Biochemist: The target is a VOC domain-containing protein from Pseudoalteromonas: MEFANTIIYVDDVEETLDFYYQAFGLRTIEDDESGQYGELDTGNVKLAFSAHPFAQSHFKQSYIRSQPKQPALGFEIRFYCDNVTQSYDKAVAAGAEPFCSPAEKTGGQTVAYVRSIEGTLIALYSRK

The starting design is a 67-residue minibinder: NRFIRAEIETAKNIIRQHYKRILFLDNQIRDNPGDGKIYSDNTAEIAALRQAIAELKQRVAELEALL

Predicted starting complex, target first:
């Protein structure tokens, strides 16, 4: 068993790819011609996005869509960054919602939280 | 309000096409480091596309308020 990627279901893949580039500097490595699927290069693990109609074409069961105006769903995407305060400010300037301002945790790491445009909880951690 | 919904869909499709164009232009800049003409031409077109997207998003919001 291998962990392949994480797929976030979104309203608009193209807008989401652009947001993650502007907010976090992540490059697109796949952008499907239909606009229904896309992938970011995050280093060792791929982060992918699927439009809701495309995701729903694979199964009949319903799911709860992540929404920026609703509480965050019970998962997070975590990035290591060289400067957490700078990364937080850049993400907010690109349209992320402030969630928790940069602060030092027990153990010495600096951590901040934002919500992406689709409402995903994003943790920004200093490198160990 | 079928006409309003059709206009919203058209605007969203144009926005998506503009995002795809921005990605292409930005990749050209990164794939041709040191080419000042690509940098200057593509940066100017990206700025125009982002303005067009902002205007279309405002129009979509106005149309959605009518539904």
């Amino acid at each position: 068993m291998e962990f392949a990627n994480t797929i976030i279901y979104v309203d608009d893949v193209e807008e989401t790819l652009d947001f993650y580039y502007q907010a976090f500097g992540l490059r697109t490595i796949e952008d499907d011609e239909s606009g229904q699927y896309g992938e970011l290069d995050t280093g060792n693990v791929k982060l992918a996005f699927s439009a809701h109609p495309f995701a729903q074409s694979h199964f009949k069961q319903s799911y709860i869509r992540s929404q920026p105006k609703q509480p965050a769903l019970g998962f997070e995407i975590r990035f290591y960054c060289d400067n957490v305060t700078q990364s937080y400010d850049k993400a907010v300037a690109a349209g992320a919602e402030p969630f928790c301002s940069p602060a030092e945790k027990t153990g010495g790491q600096t951590v901040a939280y934002v919500r992406s445009i689709e409402g995903t909880l994003i943790a920004l951690y200093s490198r160990k | 309000n079928r006409f309003i919904r059709a206009e919203i869909e058209t605007a969203k499709n144009i926005i998506r096409q503009h995002y795809k164009r921005i990605l292409f232009l930005d990749n050209q800049i990164r794939d041709n480091p040191g080419d000042g003409k690509i940098y200057s031409d593509n940066t100017a077109e990206i700025a125009a596309l982002r303005q067009a997207i902002a205007e279309l998003k405002q129009r979509v919001a106005e149309l959605e308020a009518l539904l």

Where do they meet?

Structural biologist: Every structure and outcome here is a computed prediction, untested by experiment. The site is largely acidic. A target helix presents Glu14, Glu15, Leu17, Asp18, Tyr21 and Gln22, beside a stretch carrying Arg27, Thr28, Asp31, Asp32 and Glu33. The binder's first helix lies against this surface, while Arg50 and Lys57 on its second helix form salt bridges with target Asp18 and Glu15, respectively.

Biochemist: Each round builds on the best design so far, the parent sequence. What does K20I/K57Q do?

Structural biologist: It scores far below the starting design. Binder Lys20 pairs with target Glu14 and Asp31 and hydrogen-bonds to the Asp32 backbone, none of which an isoleucine side chain can do. Gln57 likewise removes the charge facing target Glu15. Lost attraction is a likely cause, but the variant cannot be placed reliably, and the replacements cannot be judged separately.

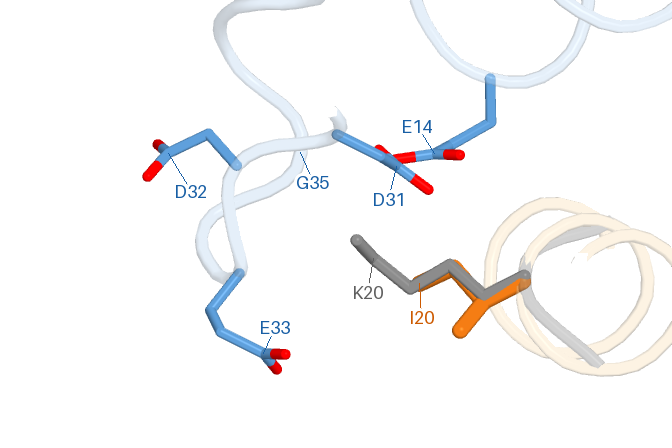
K20I overlaid on the parent's pose, with the old side chain gray, the new one orange, and target residues including Glu14, Asp31 and Asp32 blue. Throughout, dashed lines are the polar contacts of just the one model drawn; the discussion ignores those that don't recur across predictions.

Biochemist: What about L23Y/R50T/K57Q?

Structural biologist: Predicted binding is greatly reduced. In the parent sequence, binder Leu23 rests against target Thr28 and Asp31. Tyrosine may be too bulky there, and the neutral Thr50 and Gln57 cannot maintain the second helix's salt bridges. No dependable pose emerges to show which matters most.

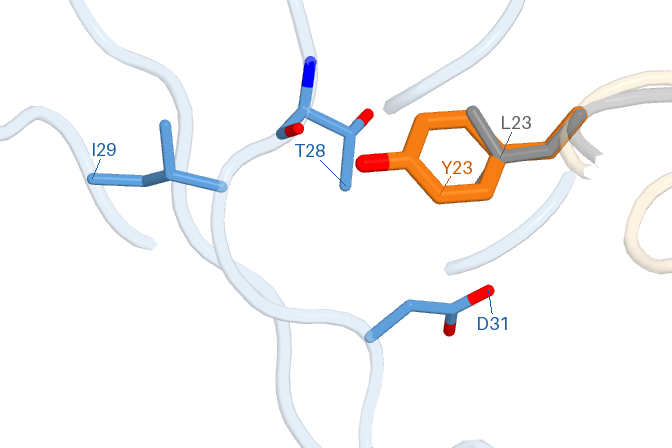
L23Y overlaid on the parent's pose, near target Thr28, Ile29 and Asp31.

Biochemist: How does R16K/Y19H/K57R fare?

Structural biologist: It comes out far behind in the prediction, with its placement uncertain. Binder Arg16 originally touches target Glu14, and binder Tyr19 lies across target Glu14, Glu15 and Asp18. Positions 16 and 57 stay positive, so charge alone seems insufficient. Histidine's smaller ring or the altered reach of the basic side chains could be responsible.

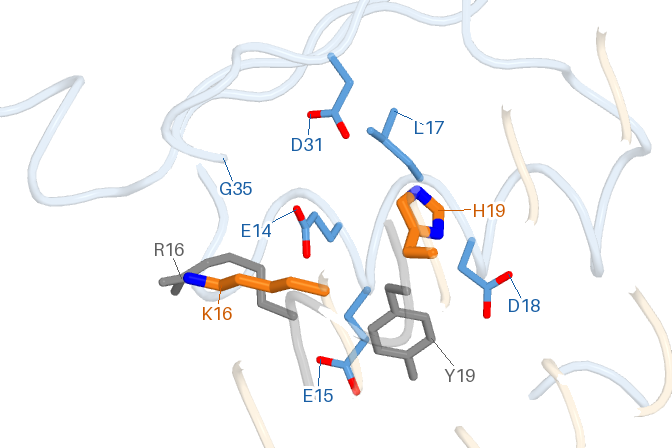
Y19H and R16K, with target residues including Glu14, Glu15 and Asp18.

Biochemist: And N27Y?

Structural biologist: That replacement is predicted to strengthen binding. Binder Asn27 offers a hydrogen bond to target Arg27, whereas tyrosine packs against target Tyr21 and Arg27 and hydrogen-bonds to Thr28, including its backbone. The ring probably helps by covering more surface while keeping a polar tip. Elsewhere, binder Tyr19 and Asp26 gain hydrogen bonds to target Glu15 and Gln22, respectively, although Asp26 now sits near target Asp18 and binder Leu23 leaves target Thr28. N27Y is carried forward.

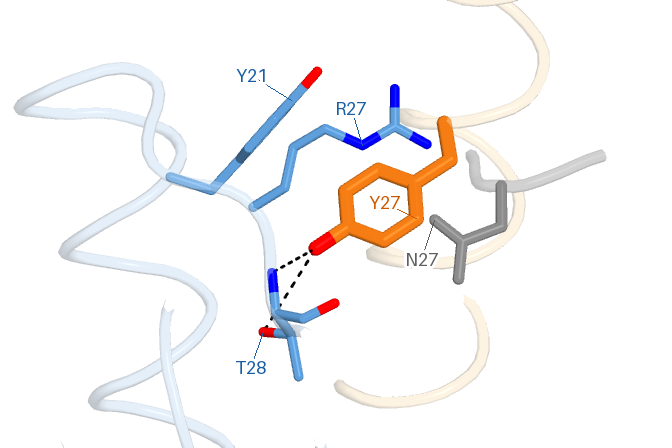
N27Y beside target Tyr21, Arg27 and Thr28.

Biochemist: What happens with R16K/L23M/Y27D?

Structural biologist: Predicted affinity is much lower, and there is no trustworthy pose. In this parent sequence, binder Arg16 forms a salt bridge with target Asp12, and binder Leu23 touches target Leu17. Either could be disturbed, while Y27D trades the packed ring for a short acid facing an already acidic site.

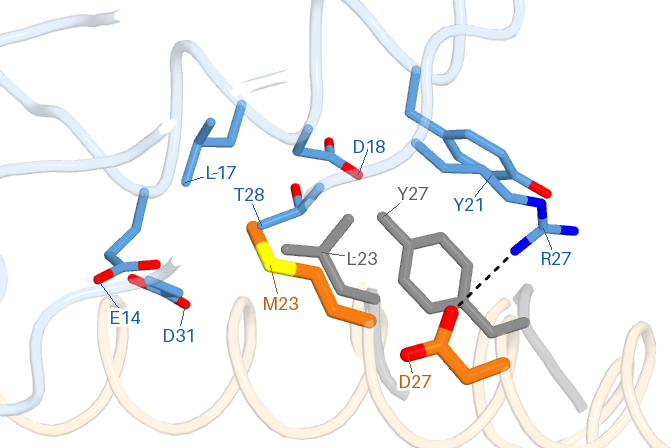
L23M and Y27D, with target residues including Leu17, Tyr21, Arg27 and Thr28.

Biochemist: The next round is D26S/L56K. How does it compare?

Structural biologist: It scores above the parent sequence, and both replacements are kept. Binder Ser26 preserves the packing against target Tyr21 and the hydrogen bond to Gln22 without putting a negative charge near target Asp18. Binder Leu23 gains contact with target Asp18 and Tyr21, though binder Lys20 loses its salt bridges and Tyr27 its bond to the target's Thr28 side chain. Relief of repulsion is a plausible explanation, since position 56 makes no lasting target contact before or after.

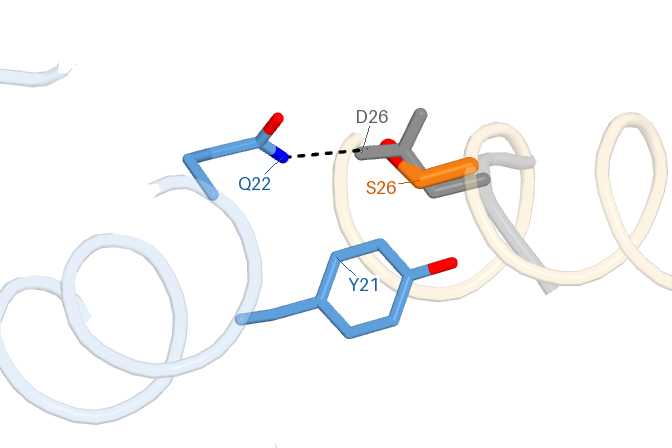
D26S beside target Tyr21 and Gln22.

Biochemist: What does K20R/R30K/A48G give?

Structural biologist: Predicted binding is improved. Binder Arg20 keeps the lysine's contacts with target Glu14 and the Asp32 backbone, restores salt bridges to Glu14 and Asp31, and adds packing and a backbone hydrogen bond at Glu33. Its broad guanidinium group seems well suited to this cluster of oxygens. Binder position 30 only grazes the target either way, and 48 has no stable contact, so Arg20 is the likeliest contributor, though it is not isolated. All three enter the parent sequence.

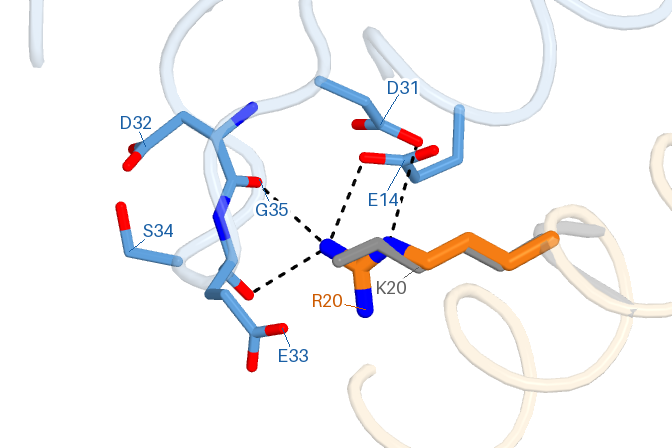
K20R among target residues including Glu14, Asp31, Asp32 and Glu33.

Biochemist: And D35S?

Structural biologist: Predicted binding is essentially unchanged. Position 35 lies in a binder loop, where neither aspartate nor serine consistently reaches the target. The replacement is not kept.

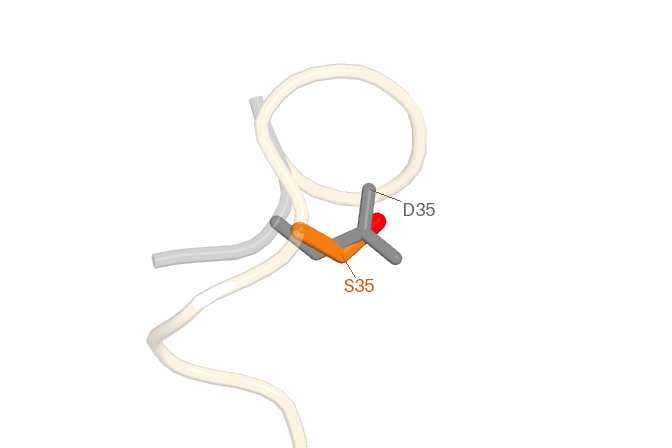
D35S, with no target residue near enough to be drawn.

Biochemist: What about D31Q?

Structural biologist: It scores far below the parent sequence. The binder's own Asp31, on the first helix, forms a salt bridge with target Arg27, which glutamine merely brushes. As this is a lone replacement, it suggests that this positive spot on the target needs a negative partner.

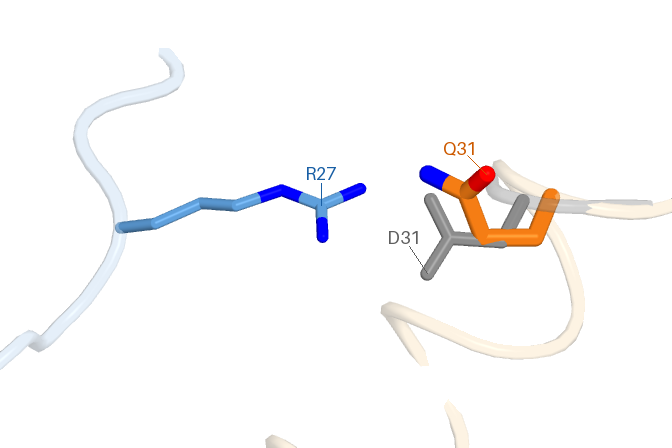
Binder replacement D31Q beside target Arg27.

Biochemist: How does R50N do?

Structural biologist: It is predicted to weaken binding. Binder Arg50 reaches from the second helix to pair with target Asp18, while the short, neutral asparagine makes no lasting contact. Binder Arg20 also loses its hydrogen bonds to the target backbone at Asp32 and Glu33, so the salt bridge may help steady the wider interface.

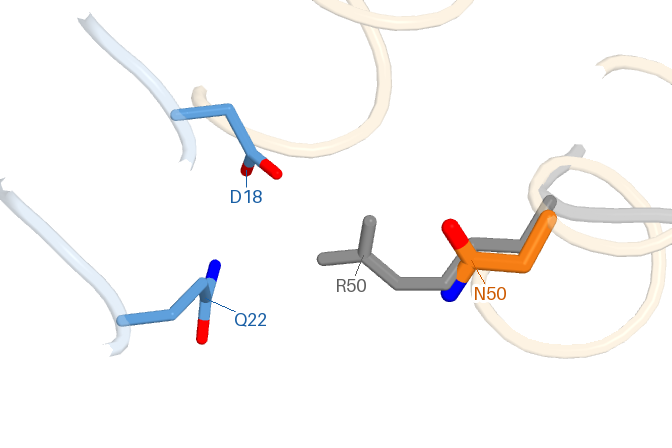
R50N with target Asp18 and Gln22.

Biochemist: What comes of Y19R/L23Y/Y27E?

Structural biologist: That variant falls far behind in the prediction. It alters much of the binder's packing surface: Tyr19 over target Glu14, Glu15 and Asp18, Leu23 against target Leu17, Asp18 and Tyr21, and Tyr27 against target Tyr21 and Arg27. Favorable-looking charges may be poor substitutes for that fit, but the new contacts cannot be modelled reliably.

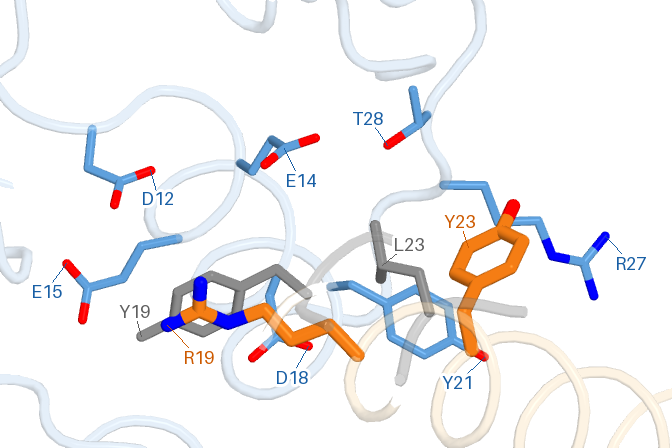
Y19R and L23Y, with target residues including Glu14, Glu15, Asp18 and Tyr21.

Biochemist: And Y19I/R20H?

Structural biologist: Predicted affinity is lower. Binder Ile19 covers the same target residues as tyrosine but cannot hydrogen-bond to Glu15. Binder His20 hydrogen-bonds to target Glu14 and Asp31, yet lacks arginine's salt bridges and backbone bonds. Binder Arg16 picks up target Ser34, but binder Leu23 loses some packing and Ser26 its hydrogen bond. The shorter side chains seem to reproduce only part of the interface.

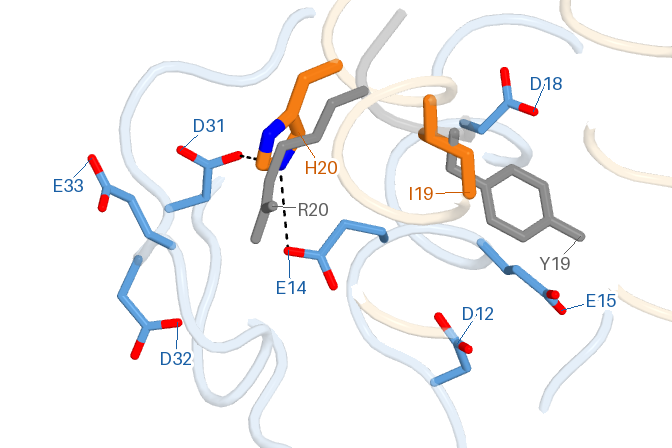
R20H and Y19I, with target residues including Glu14, Glu15, Asp18 and Asp31.

Biochemist: What is the result for R20Q/S26T?

Structural biologist: Predicted binding is sharply reduced, and the binder has no well-defined placement. Glutamine cannot replace the charge that binder Arg20 offers target Glu14 and Asp31. Threonine keeps a hydroxyl at binder position 26, but its extra methyl might crowd target Tyr21 or Gln22.

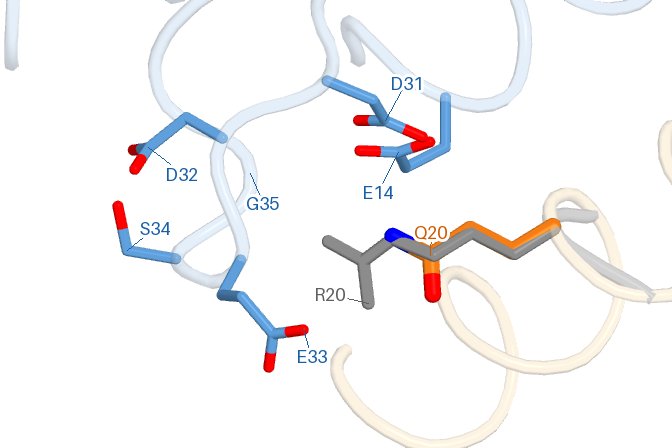
R20Q overlaid on the parent's pose, with target residues including Glu14, Asp31 and Glu33.

Biochemist: How about I22T/K30I/R50W?

Structural biologist: It scores far below the parent sequence. Binder Ile22 and Lys30 only skim the target, so their contacts explain little. Tryptophan at 50 removes the salt bridge to target Asp18, but so does R50N, at a smaller cost. Its bulk or the accompanying replacements may add to the damage, which is hard to settle without a reliable pose.

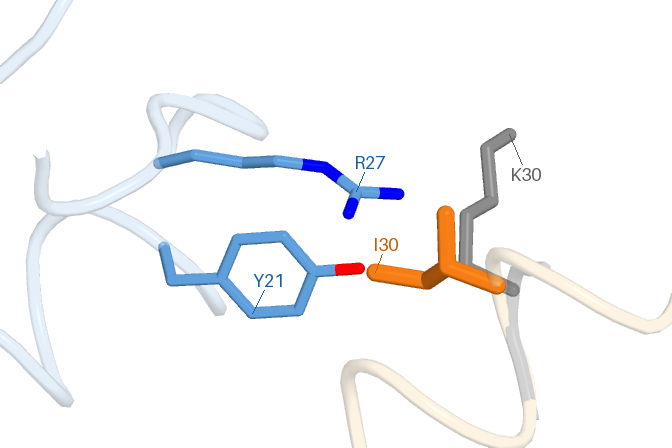
K30I overlaid on the parent's pose, near target Tyr21 and Arg27.

Biochemist: What does R20Y/Y27V do?

Structural biologist: It is predicted to weaken binding greatly, leaving no convincing arrangement of the complex. Tyrosine lacks the charge that binder Arg20 brings to the target's acids, and valine is probably too short to stand in for binder Tyr27 against target Tyr21 and Arg27. Its side chain also cannot hydrogen-bond to the target's Thr28 backbone.

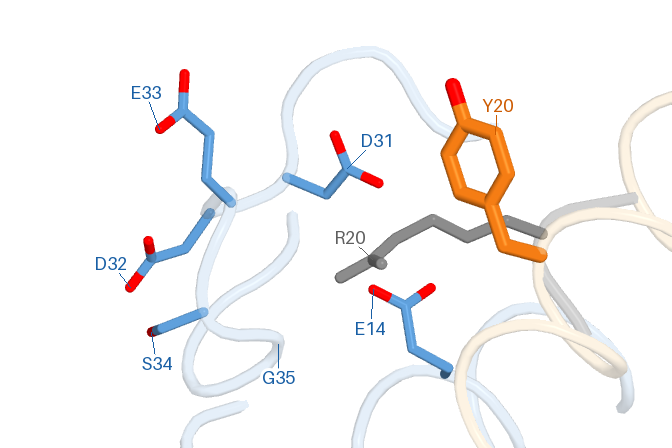
R20Y with target residues including Glu14, Asp31, Asp32 and Glu33.

Biochemist: And the round with L23G?

Structural biologist: Predicted affinity is far lower. Binder Leu23 nestles against target Leu17, Asp18 and Tyr21, whereas glycine holds no contact. Hydrogen bonds from binder Arg20 to the target's Glu33 backbone and from binder Ser26 to target Gln22 also disappear. Glycine probably leaves a gap in the middle of the interface and may loosen the helix too.

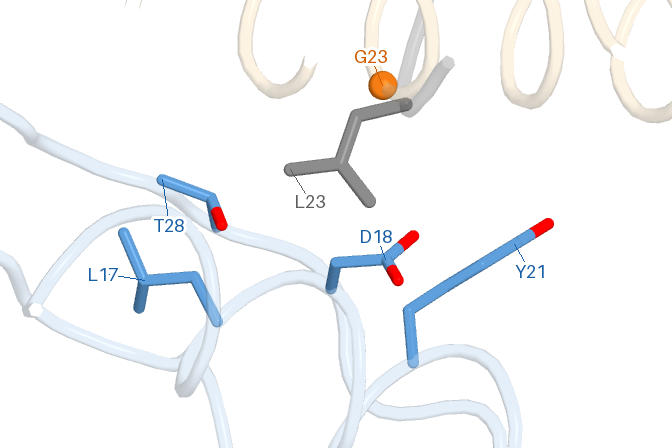
L23G with target Leu17, Asp18, Tyr21 and Thr28.

Biochemist: Where does S26D/V60I land?

Structural biologist: It comes out behind in the prediction. Binder Asp26 retains serine's contacts with target Tyr21 and Gln22 but again puts a negative charge near Asp18, and binder Leu23 loses its packing on the target helix. Position 60 has no persistent contact with either side chain. This mirrors D26S/L56K and supports repulsion as the explanation, although neither round changes position 26 alone.

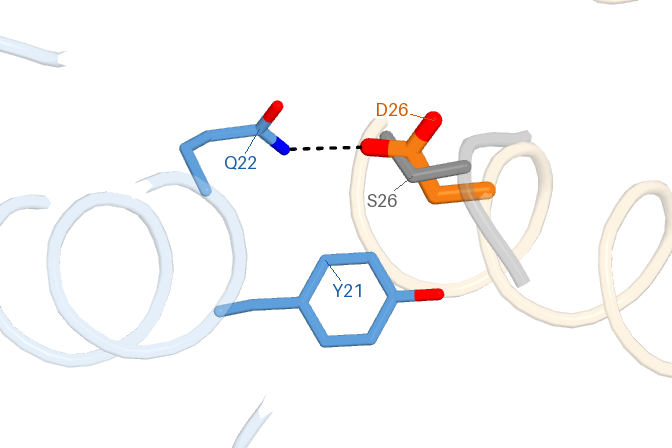
S26D beside target Tyr21 and Gln22.

Biochemist: What about Y19R/R20A/I22L?

Structural biologist: Predicted binding is greatly reduced, and the pose is unresolved. Alanine cannot supply binder Arg20's salt bridges or hydrogen bonds, and Y19R removes the ring lying on the target helix. Binder Ile22 has only marginal contact to lose. In this combination, an arginine at 19 apparently cannot make up for those changes.

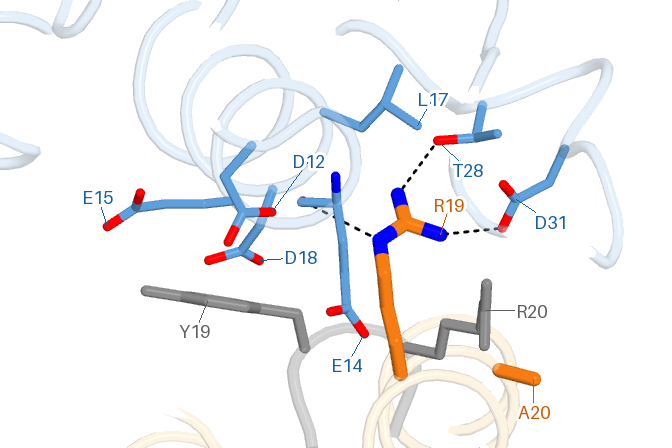
Y19R and R20A, with target residues including Glu14, Glu15, Asp18 and Asp31.

Biochemist: Which design is best overall?

Structural biologist: The one carrying K20R/D26S/N27Y/R30K/A48G/L56K, which scores far above the start and has a confidently predicted interface: NRFIRAEIETAKNIIRQHYRRILFLSYQIKDNPGDGKIYSDNTAEIAGLRQAIAEKKQRVAELEALL

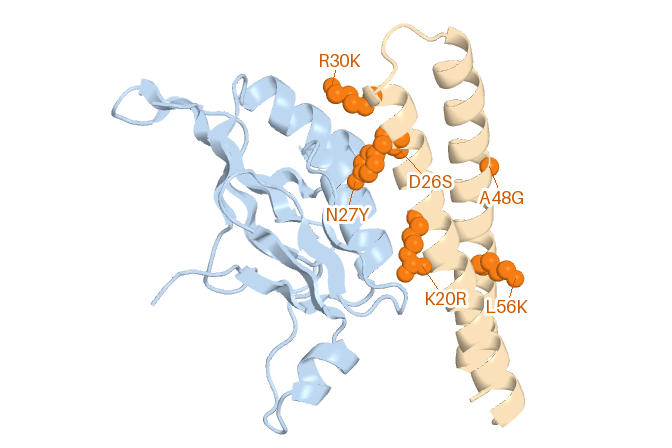
The whole final complex, with the target pale blue, the binder pale orange, and side chains that differ from the start as orange spheres.

Biochemist: So what does this target want from a binder?

Structural biologist: The predictions favor a helix with a packed center and matched charges around it. Binder Tyr19, Leu23 and Tyr27 supply the packing, with leucine against target Leu17 and Tyr21 and the tyrosines adding hydrogen bonds. At binder position 26, a small, neutral, polar side chain appears to suit the neighborhood of target Asp18.

Around that center, they favor arginine at binder position 20 for target Glu14, Asp31 and the nearby backbone, arginine at 50 for target Asp18, and an acid at 31 for target Arg27. Binder Arg16 and Lys57 also meet the target's acids, though neither is changed alone. The predictions argue against neutralizing the salt bridges, stripping away the central side chains, or placing a negative charge beside target Asp18.